Biochemist: Which surface of the target does this binder cover? The target is a RusA family crossover junction endodeoxyribonuclease from Enterobacteriaceae, and the design is a 65-residue minibinder.

Target sequence: MAVYNILPIGKPRMTHADKWKKCPEVMRYWAFYDHVRLLGICMPESNSYASFILLMPKSWNKKKRAELNGQHHQGKPDLDNLMECLMEALFEDDTHIWDSRVTKLWGENGQIIIRESE

Starting binder: MSEKEKEIAKRIYEILREAGMTSVAESFKELIKDGGESMSLEEAFEVLPEEIQRELLKELKEELQ

Folding the sequences together gives this model.
């Protein structure tokens, strides 16, 4: 099991021309891309579980934070966007098809947790 | 974008390049070239991961001392 201290993000909607847009969403994508590589994040070739731990909003009160910490995250960003963003950062070419289970949870800190399937 | 802000952005670019964060570093290079027209230096800094922000602030504070 590997735990990486990095906030998961969803891939922004981008066309080929959008890669040169100077906007916060595209810049955030490249920052995530670089950060994944800096941390040396690795995915096993075989089946794996990936858990995206999304930071609970600071505006939540204590009751809401206690209730939702560790619970399934429902809403944006979509799970497939999170996985796509991670895969693009890990692989220059993501045409290699592999099997993975993915989960999206609330947490105290942004994290990506990768473990092998049992 | 002020001359002071351009100096800071250039230093951020250099630090990110040295750290191997080359893709986002190019975003700062483009920010300098367009003079902050598309987004402010503060907006650009805020999209960086918090860990990276802290490291950058540490480096910049050391240069001020």
């Amino acid at each position: 099991m590997a735990v990486y201290n990095i906030l998961p993000i969803g891939k922004p909607r981008m066309t080929h021309a959008d890669k040169w847009k100077k906007c916060p969403e595209v810049m955030r994508y490249w920052a995530f891309y670089d950060h994944v590589r800096l941390l040396g994040i690795c995915m096993p070739e075989s089946n794996s579980y990936a858990s995206f731990i999304l930071l609970m909003p600071k505006s939540w009160n204590k009751k809401k934070r206690a209730e939702l910490n560790g619970q399934h995250h429902q809403g944006k960003p979509d799970l497939d966007n999170l996985m796509e963003c991670l895969m693009e950062a890990l692989f220059e070419d993501d045409t290699h098809i592999w099997d993975s289970r993915v989960t999206k949870l609330w947490g105290e800190n942004g994290q990506i947790i990768i473990r092998e399937s049992e | 974008m002020s001359e002071k802000e351009k100096e800071i952005a250039k230093r951020i670019y250099e630090i990110l390049r040295e750290a191997g964060m080359t893709s986002v570093a190019e975003s700062f290079k483009e920010l300098i070239k367009d003079g902050g027209e598309s987004m402010s230096l503060e907006e650009a800094f805020e999209v960086l991961p918090e860990e990276i922000q802290r490291e950058l602030l540490k480096e910049l504070k050391e240069e001020l001392q």

Structural biologist: Mostly one face of a helix, carrying the target's Met27, Trp30, Ala31, Asp34, His35 and Leu38, plus the preceding loop around Lys22. The structures and binding effects here are all computed, not measured, and may be mistaken.

Biochemist: The starting binder is the reference. Take M21I, S27M, E50D and E51G. Binder Met21 rests against target Asp34, His35 and Leu38, and binder Ser27 against target Met27; the glutamates only graze the target. Does this mutant hold on more tightly?

Structural biologist: Seemingly not; its predicted grip loosens sharply, and it has no dependable placement. Branched isoleucine may lack methionine's reach, but the changes can't be separated.

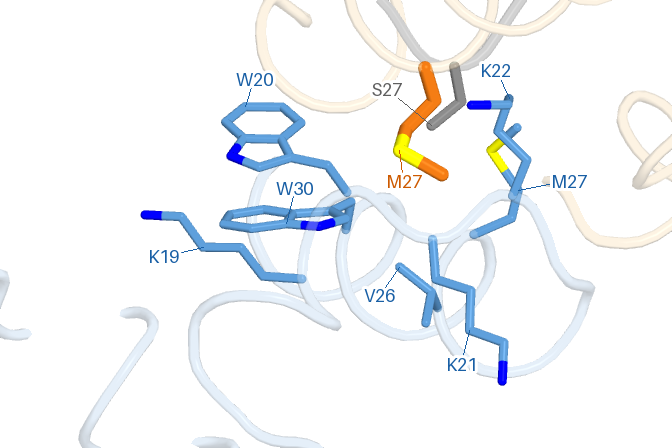
S27M near target Trp20, Met27 and Trp30, with the old side chain gray, the new one orange and target residues blue. Here and below, any dashes link polar atoms that lie close in one sampled model; the description keeps to bonds found in a majority of the models.

Biochemist: Following A19L, V47A, L48N and P49L, how does binding compare? Binder Val47 touches target Pro24, Met27 and Arg28, and Pro49 touches target His35. Ala19 and Leu48 brush target Leu38 and Ala31, respectively.

Structural biologist: It is predicted to bind far worse than the reference, with its position unresolved. Alanine probably leaves a gap, and losing proline may slacken the binder's loop.

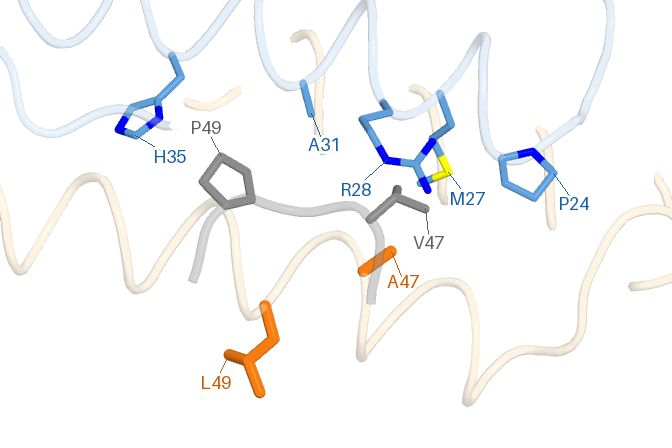
V47A and P49L, overlaid on the reference pose, near target Pro24, Met27, Arg28 and His35.

Biochemist: Do T22I, F28Y, E30D and E50Y weaken or strengthen binding? Binder Thr22 makes a backbone hydrogen bond to target Asp34, and Phe28 meets target Met27. Glu30 has no lasting contact, and Glu50 skims target Lys58.

Structural biologist: Neither; predicted binding is steady. Binder Ile22 only brushes target Asp34, and Tyr50 makes no regular contact, but Asp30 reaches target Lys22. Tyr28 still meets target Met27, presumably because the aromatic ring survives.

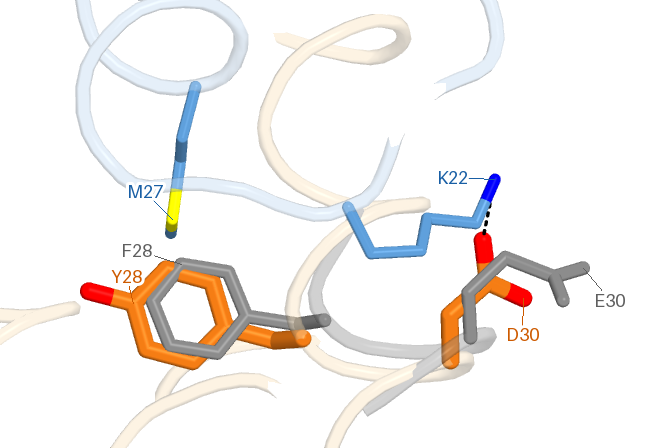
F28Y and E30D beside target Lys22 and Met27.

Biochemist: Consider V24E, M39A, P49R and E51D. Binder Val24 nestles among target Met27, Trp30 and Ala31, its backbone bonded to target Asp34. Met39 touches target Cys23 and Met27, while Pro49 and, faintly, Glu51 meet target His35. Is the hold tighter?

Structural biologist: Seemingly not; the modelled hold is much looser, and no arrangement is convincing. Glutamate would bring a negative charge into a greasy patch beside an aspartate, a plausible cost.

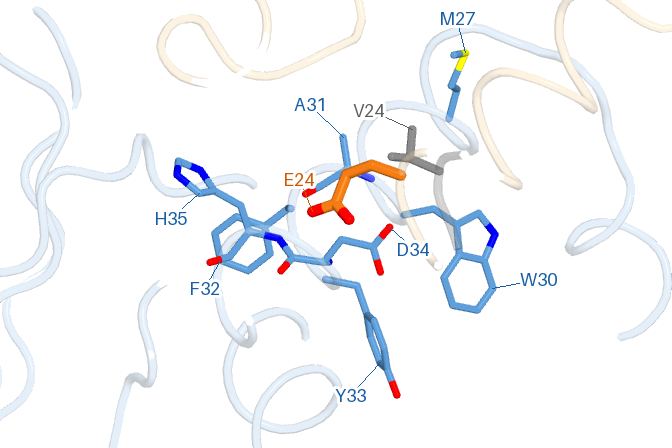
V24E, overlaid on the reference pose, among target Met27, Trp30, Ala31 and Asp34.

Biochemist: How does a mutant with T22I, S38T, M39E and P49E compare? Those binder positions contact, in order, target Asp34, Lys22, the Cys23 and Met27 pair, and His35.

Structural biologist: Far worse than the reference, by prediction, and it finds no clear seat. T22I appears in a steady mutant, so suspicion falls on the others, perhaps the charge replacing the binder's nonpolar Met39.

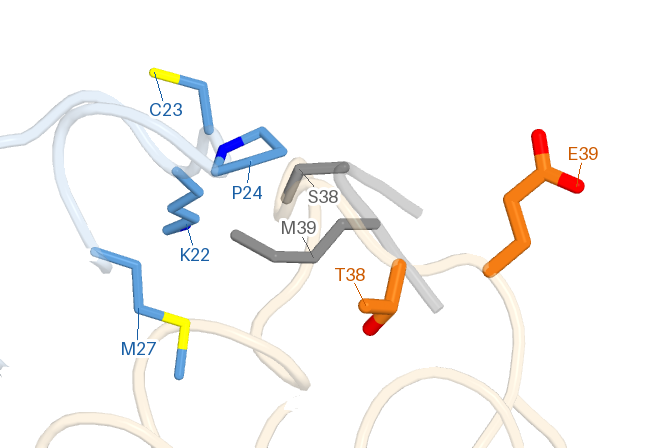
M39E and S38T, overlaid on the reference pose, near target Lys22, Cys23 and Met27.

Biochemist: Do E30D, A44T, P49F and I52T weaken or strengthen it? Binder Ala44 lies against target Met27, Pro49 against target His35, and Ile52 just reaches target Leu38. Glu30 has no regular partner.

Structural biologist: They greatly weaken predicted binding, and the binder shifts. Its Thr44 keeps target Met27, but Phe49 loses its contact, and Val24 and Met39 both leave that methionine. Binder Thr52 meets target Leu7, Leu31 meets target Lys22 and Met27, and Glu50 forms a salt bridge with target Arg28. These gains apparently cannot replace the original fit.

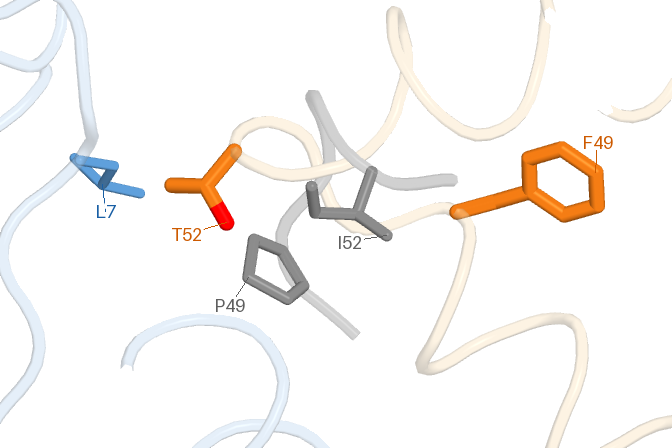
I52T and P49F with target Leu7, the old binder overlaid on the new pose.

Biochemist: Take A19K, F28Y, E30D and E51L. Binder Ala19 grazes target Leu38, Phe28 touches target Met27, Glu30 is unengaged, and Glu51 skims target Asn5 and His35. Does it grip harder?

Structural biologist: Seemingly not; its computed grip stays similar. Binder Lys19 and Tyr28 keep the old contacts, and Leu51 has none. Asp30 makes a salt bridge to target Lys22, while Val24 loses target Met27. Gain and loss may cancel, and exposed salt bridges often add little.

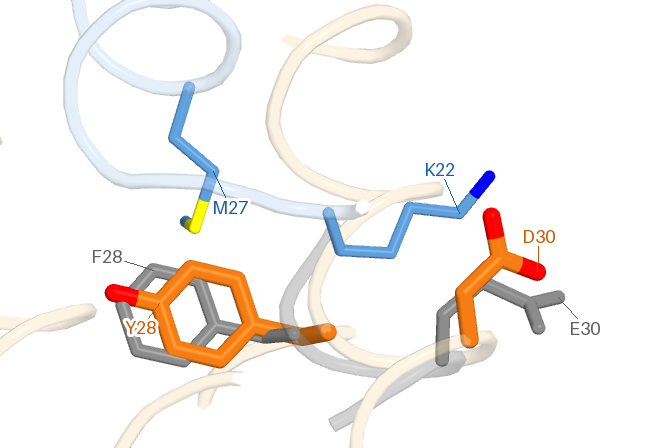
F28Y and E30D with target Lys22 and Met27.

Biochemist: Following M21L, S27G, S38P and I52V, where does it stand? Binder Met21 spans target Asp34, His35 and Leu38. Ser27 meets target Met27, Ser38 meets target Lys22, and Ile52 brushes target Leu38.

Structural biologist: It is expected to bind far worse than the reference. Binder Leu21 misses target His35, Gly27 only skims the surface, Pro38 and Val52 lose touch, and Val24 leaves target Met27. Packing thins in several places, and glycine may also destabilize the binder's helix.

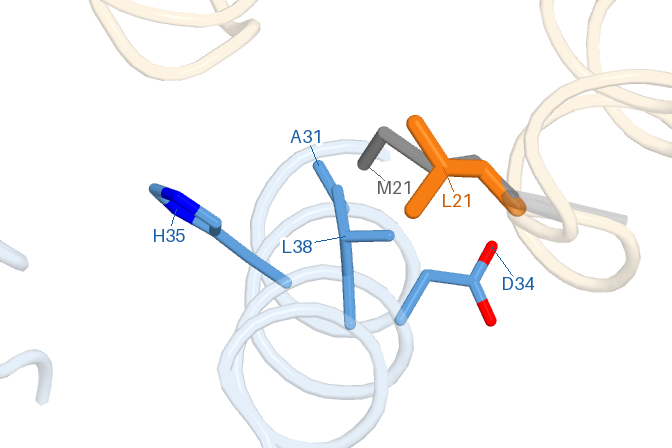
M21L beside target Asp34, His35 and Leu38.

Biochemist: Do V24W, F28W, A44M and P49F strengthen or weaken binding? The binder's Val24, Phe28 and Ala44 all converge on target Met27, while Pro49 meets target His35.

Structural biologist: They weaken it severely in the prediction, leaving the docking uncertain. Enlarging so many side chains around one methionine probably overcrowds it.

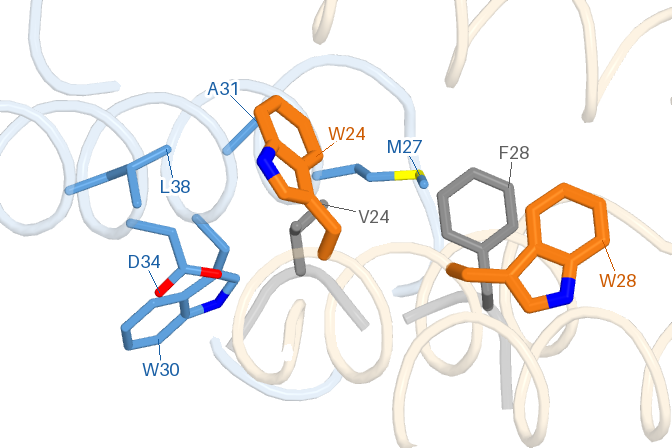
V24W and F28W, overlaid on the reference pose, near target Met27, Trp30 and Ala31.

Biochemist: What about S23W, D34T, S38G and P49L? Binder Ser23 touches target Trp30 and bonds to target Asp34 through backbone and side chain. The binder's own Asp34 is unengaged, Ser38 meets target Lys22, and Pro49 target His35. A firmer hold?

Structural biologist: Seemingly not; the predicted hold is far weaker, with no trustworthy placement. Tryptophan may be too large here, though both loop changes are also suspects.

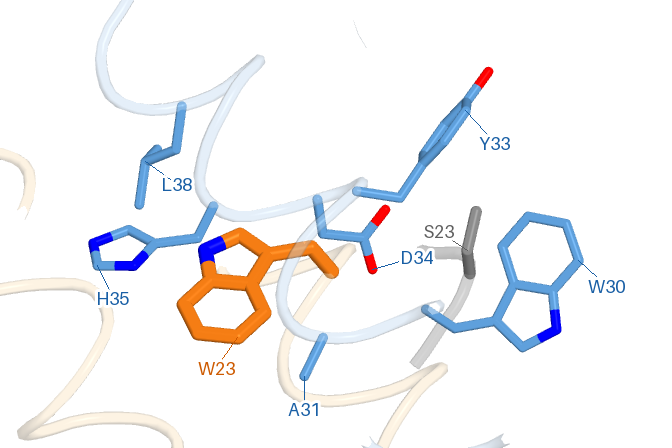
S23W, overlaid on the reference pose, near target Trp30, Tyr33 and Asp34.

Biochemist: How does binding compare after S23A, S27I, P49I and E51P? The binder's serines engage target Trp30 and Asp34, and target Met27, respectively. Pro49 and, lightly, Glu51 touch target His35.

Structural biologist: It comes out far worse than the reference in the model, without a settled orientation. Alanine gives up a hydrogen bond and adds no packing, and moving the proline could reshape the backbone.

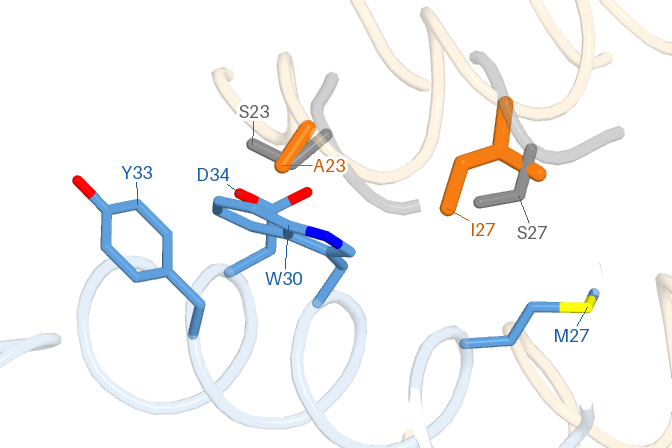
S23A and S27I near target Met27, Trp30 and Asp34.

Biochemist: Do S27D, F28N, L48Q and E51R weaken or strengthen it? Binder Ser27 and Phe28 both touch target Met27. Leu48 grazes target Ala31, and Glu51 target Asn5 and His35.

Structural biologist: Predicted binding weakens drastically, and the complex is ill defined. Aspartate and asparagine would have to shed water against a methionine that offers little in return, a likely penalty.

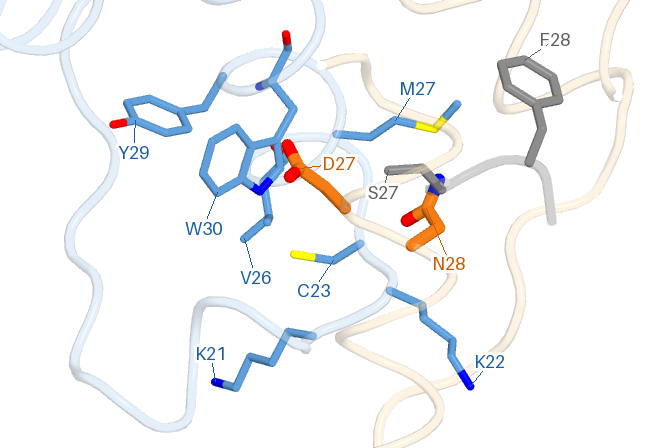
S27D and F28N, overlaid on the reference pose, near target Lys22 and Met27.

Biochemist: Take S27K, D34R, S38F and A44R. Binder Ser27 and Ala44 flank target Met27, Ser38 meets target Lys22, and binder Asp34 has no steady partner. Does this one cling more tightly?

Structural biologist: Seemingly not; its expected grip is much looser, and where it sits is unclear. The added positive charges may repel the target's lysine-rich loop, and arginine may not fit alanine's space.

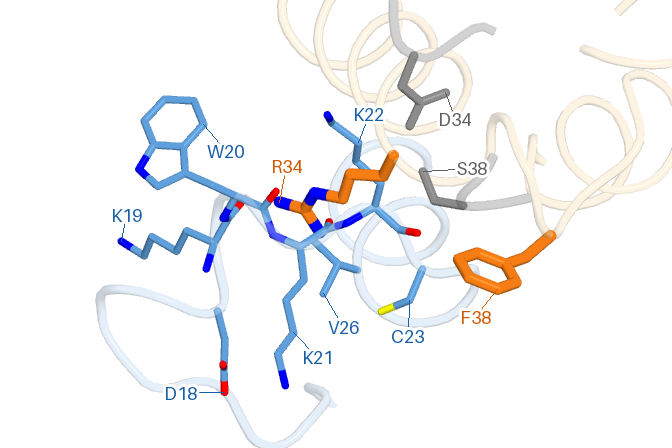
D34R and S38F, overlaid on the reference pose, near target Trp20, Lys21 and Lys22.

Biochemist: Following M21R, V24W, S27I and P49L, how does it rank? Binder Met21 covers target Asp34, His35 and Leu38, and Val24 target Met27, Trp30 and Ala31. Ser27 touches target Met27, and Pro49 target His35.

Structural biologist: Far below the reference for predicted binding, with no credible docking. Tryptophan again seems oversized for valine's niche, though every altered position is a contact.

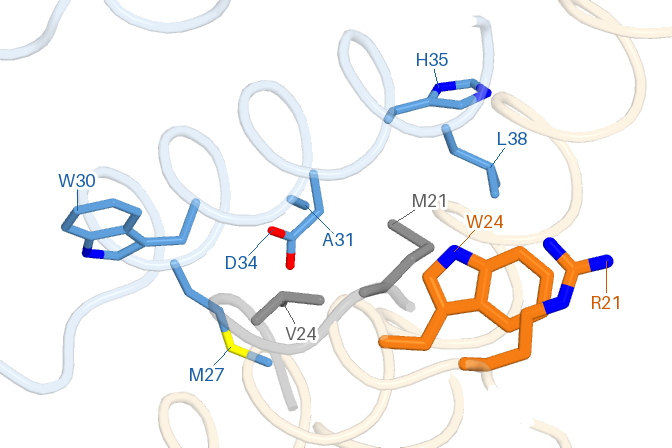
V24W and M21R, overlaid on the reference pose, near target Trp30, Asp34 and Leu38.

Biochemist: Do S23L, V24T, F28Y and E51A strengthen or weaken binding? Binder Ser23 and Val24 both engage target Trp30 and Asp34. Val24 and Phe28 touch target Met27, and Glu51 skims target Asn5 and His35.

Structural biologist: Neither; computed binding holds steady. Binder Leu23 loses serine's side-chain bond but lies against target Trp30 and Tyr33. Thr24 leaves target Met27 and hydrogen-bonds to target Asp34 and the Trp30 backbone, perhaps compensating. Both keep their backbone bonds to that aspartate, and Tyr28 keeps its contact. Binder Met21 gains target Ala31, and Glu43 target Pro24.

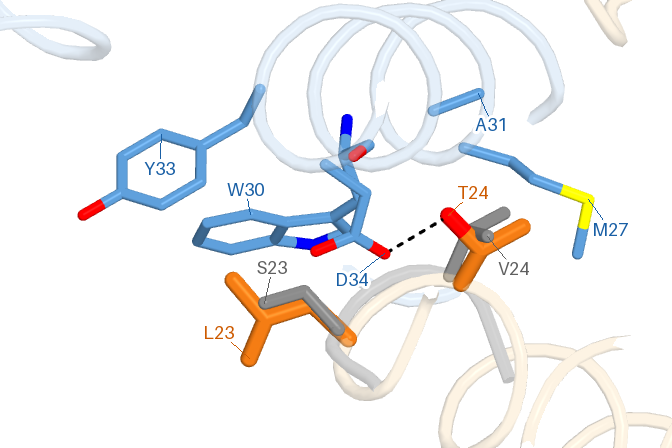
V24T and S23L near target Trp30, Tyr33 and Asp34.

Biochemist: Consider A19L, V24I, S38D and V47T. Binder Ala19 brushes target Leu38, Val24 sits among target Met27, Trp30 and Ala31, Ser38 meets target Lys22, and Val47 touches target Pro24, Met27 and Arg28. Does it hold more tightly?

Structural biologist: Seemingly yes; predicted binding improves, and this mutant becomes the reference. Binder Ile24 keeps valine's contacts and also presses against target Asp34, so its extra carbon may fill spare room. Thr47, shaped like valine, keeps the same neighbors. Leu19 and Asp38 only graze theirs. No change can be credited alone.

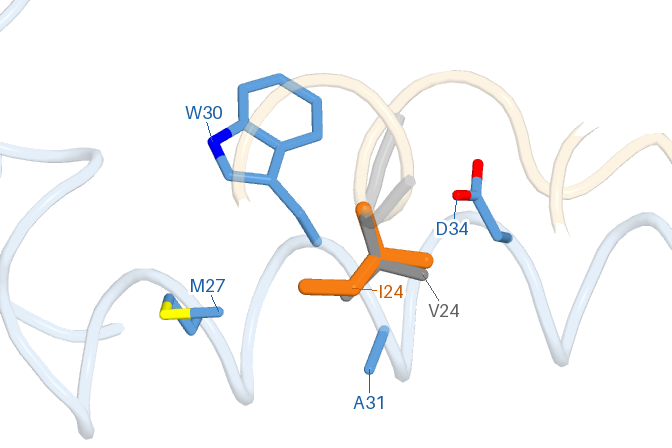
V24I among target Met27, Trp30, Ala31 and Asp34.

Biochemist: Adding S27L, L31V, M39I and K61P to that reference, how does it compare? Binder Ser27 touches target Met27, and Met39 now spans target Lys22, Cys23, Pro24 and Met27. Leu31 and Lys61 have no lasting contact.

Structural biologist: It is predicted to bind better, so these changes stay too. Binder Leu27 reaches target Trp20, Met27 and Trp30, Val31 meets target Met27, Ile39 keeps methionine's partners, and Pro61 stays clear. Binder Ser23 gains target Trp20 and Glu30 target Lys22, while Ile24 loses target Trp30. Broader nonpolar packing plausibly helps. Methionine and isoleucine at binder position 27 appear in much weaker mutants, so leucine's shape or its accompanying changes may matter.

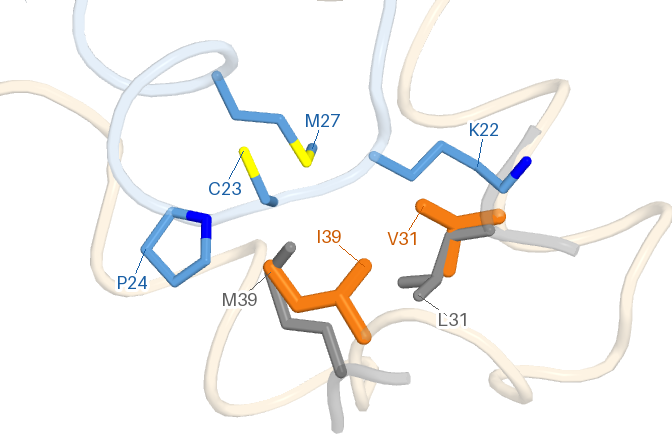
M39I and L31V near target Lys22, Cys23, Pro24 and Met27.

Biochemist: Which design is best overall?

Structural biologist: That one, with A19L, V24I, S27L, L31V, S38D, M39I, V47T and K61P. It is predicted to bind better than the start, and its modelled interface is confident.

Final binder: MSEKEKEIAKRIYEILRELGMTSIAELFKEVIKDGGEDISLEEAFETLPEEIQRELLKELPEELQ

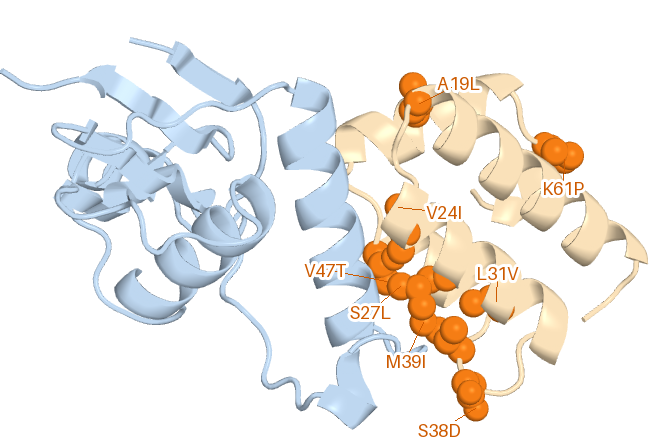
The whole final complex, target pale blue and binder pale orange, with side chains that differ from the start as orange spheres.

Biochemist: So what does this target want from a binder?

Structural biologist: The predictions favor a snug, largely nonpolar collar around target Met27. The binder supplies isoleucine at 24 and 39, leucine at 27, phenylalanine or tyrosine at 28, valine at 31, alanine at 44, and threonine or valine at 47. Leu27 also covers target Trp20 and Trp30.

They favor keeping the backbone of binder residues 22 to 24 bonded to target Asp34, with serine at 23, though leucine is tolerated. Acidic side chains suit target Lys22, which forms salt bridges with binder Asp34 and Asp38 in the final model. Binder Met21 and Pro49 are best kept against target His35, since every mutant replacing either has far weaker predicted binding.

They disfavor charges around target Met27, tryptophan at binder positions 23, 24 and 28, and trimming 39 or 47 to alanine. The changes always come in groups, so each preference is an inference.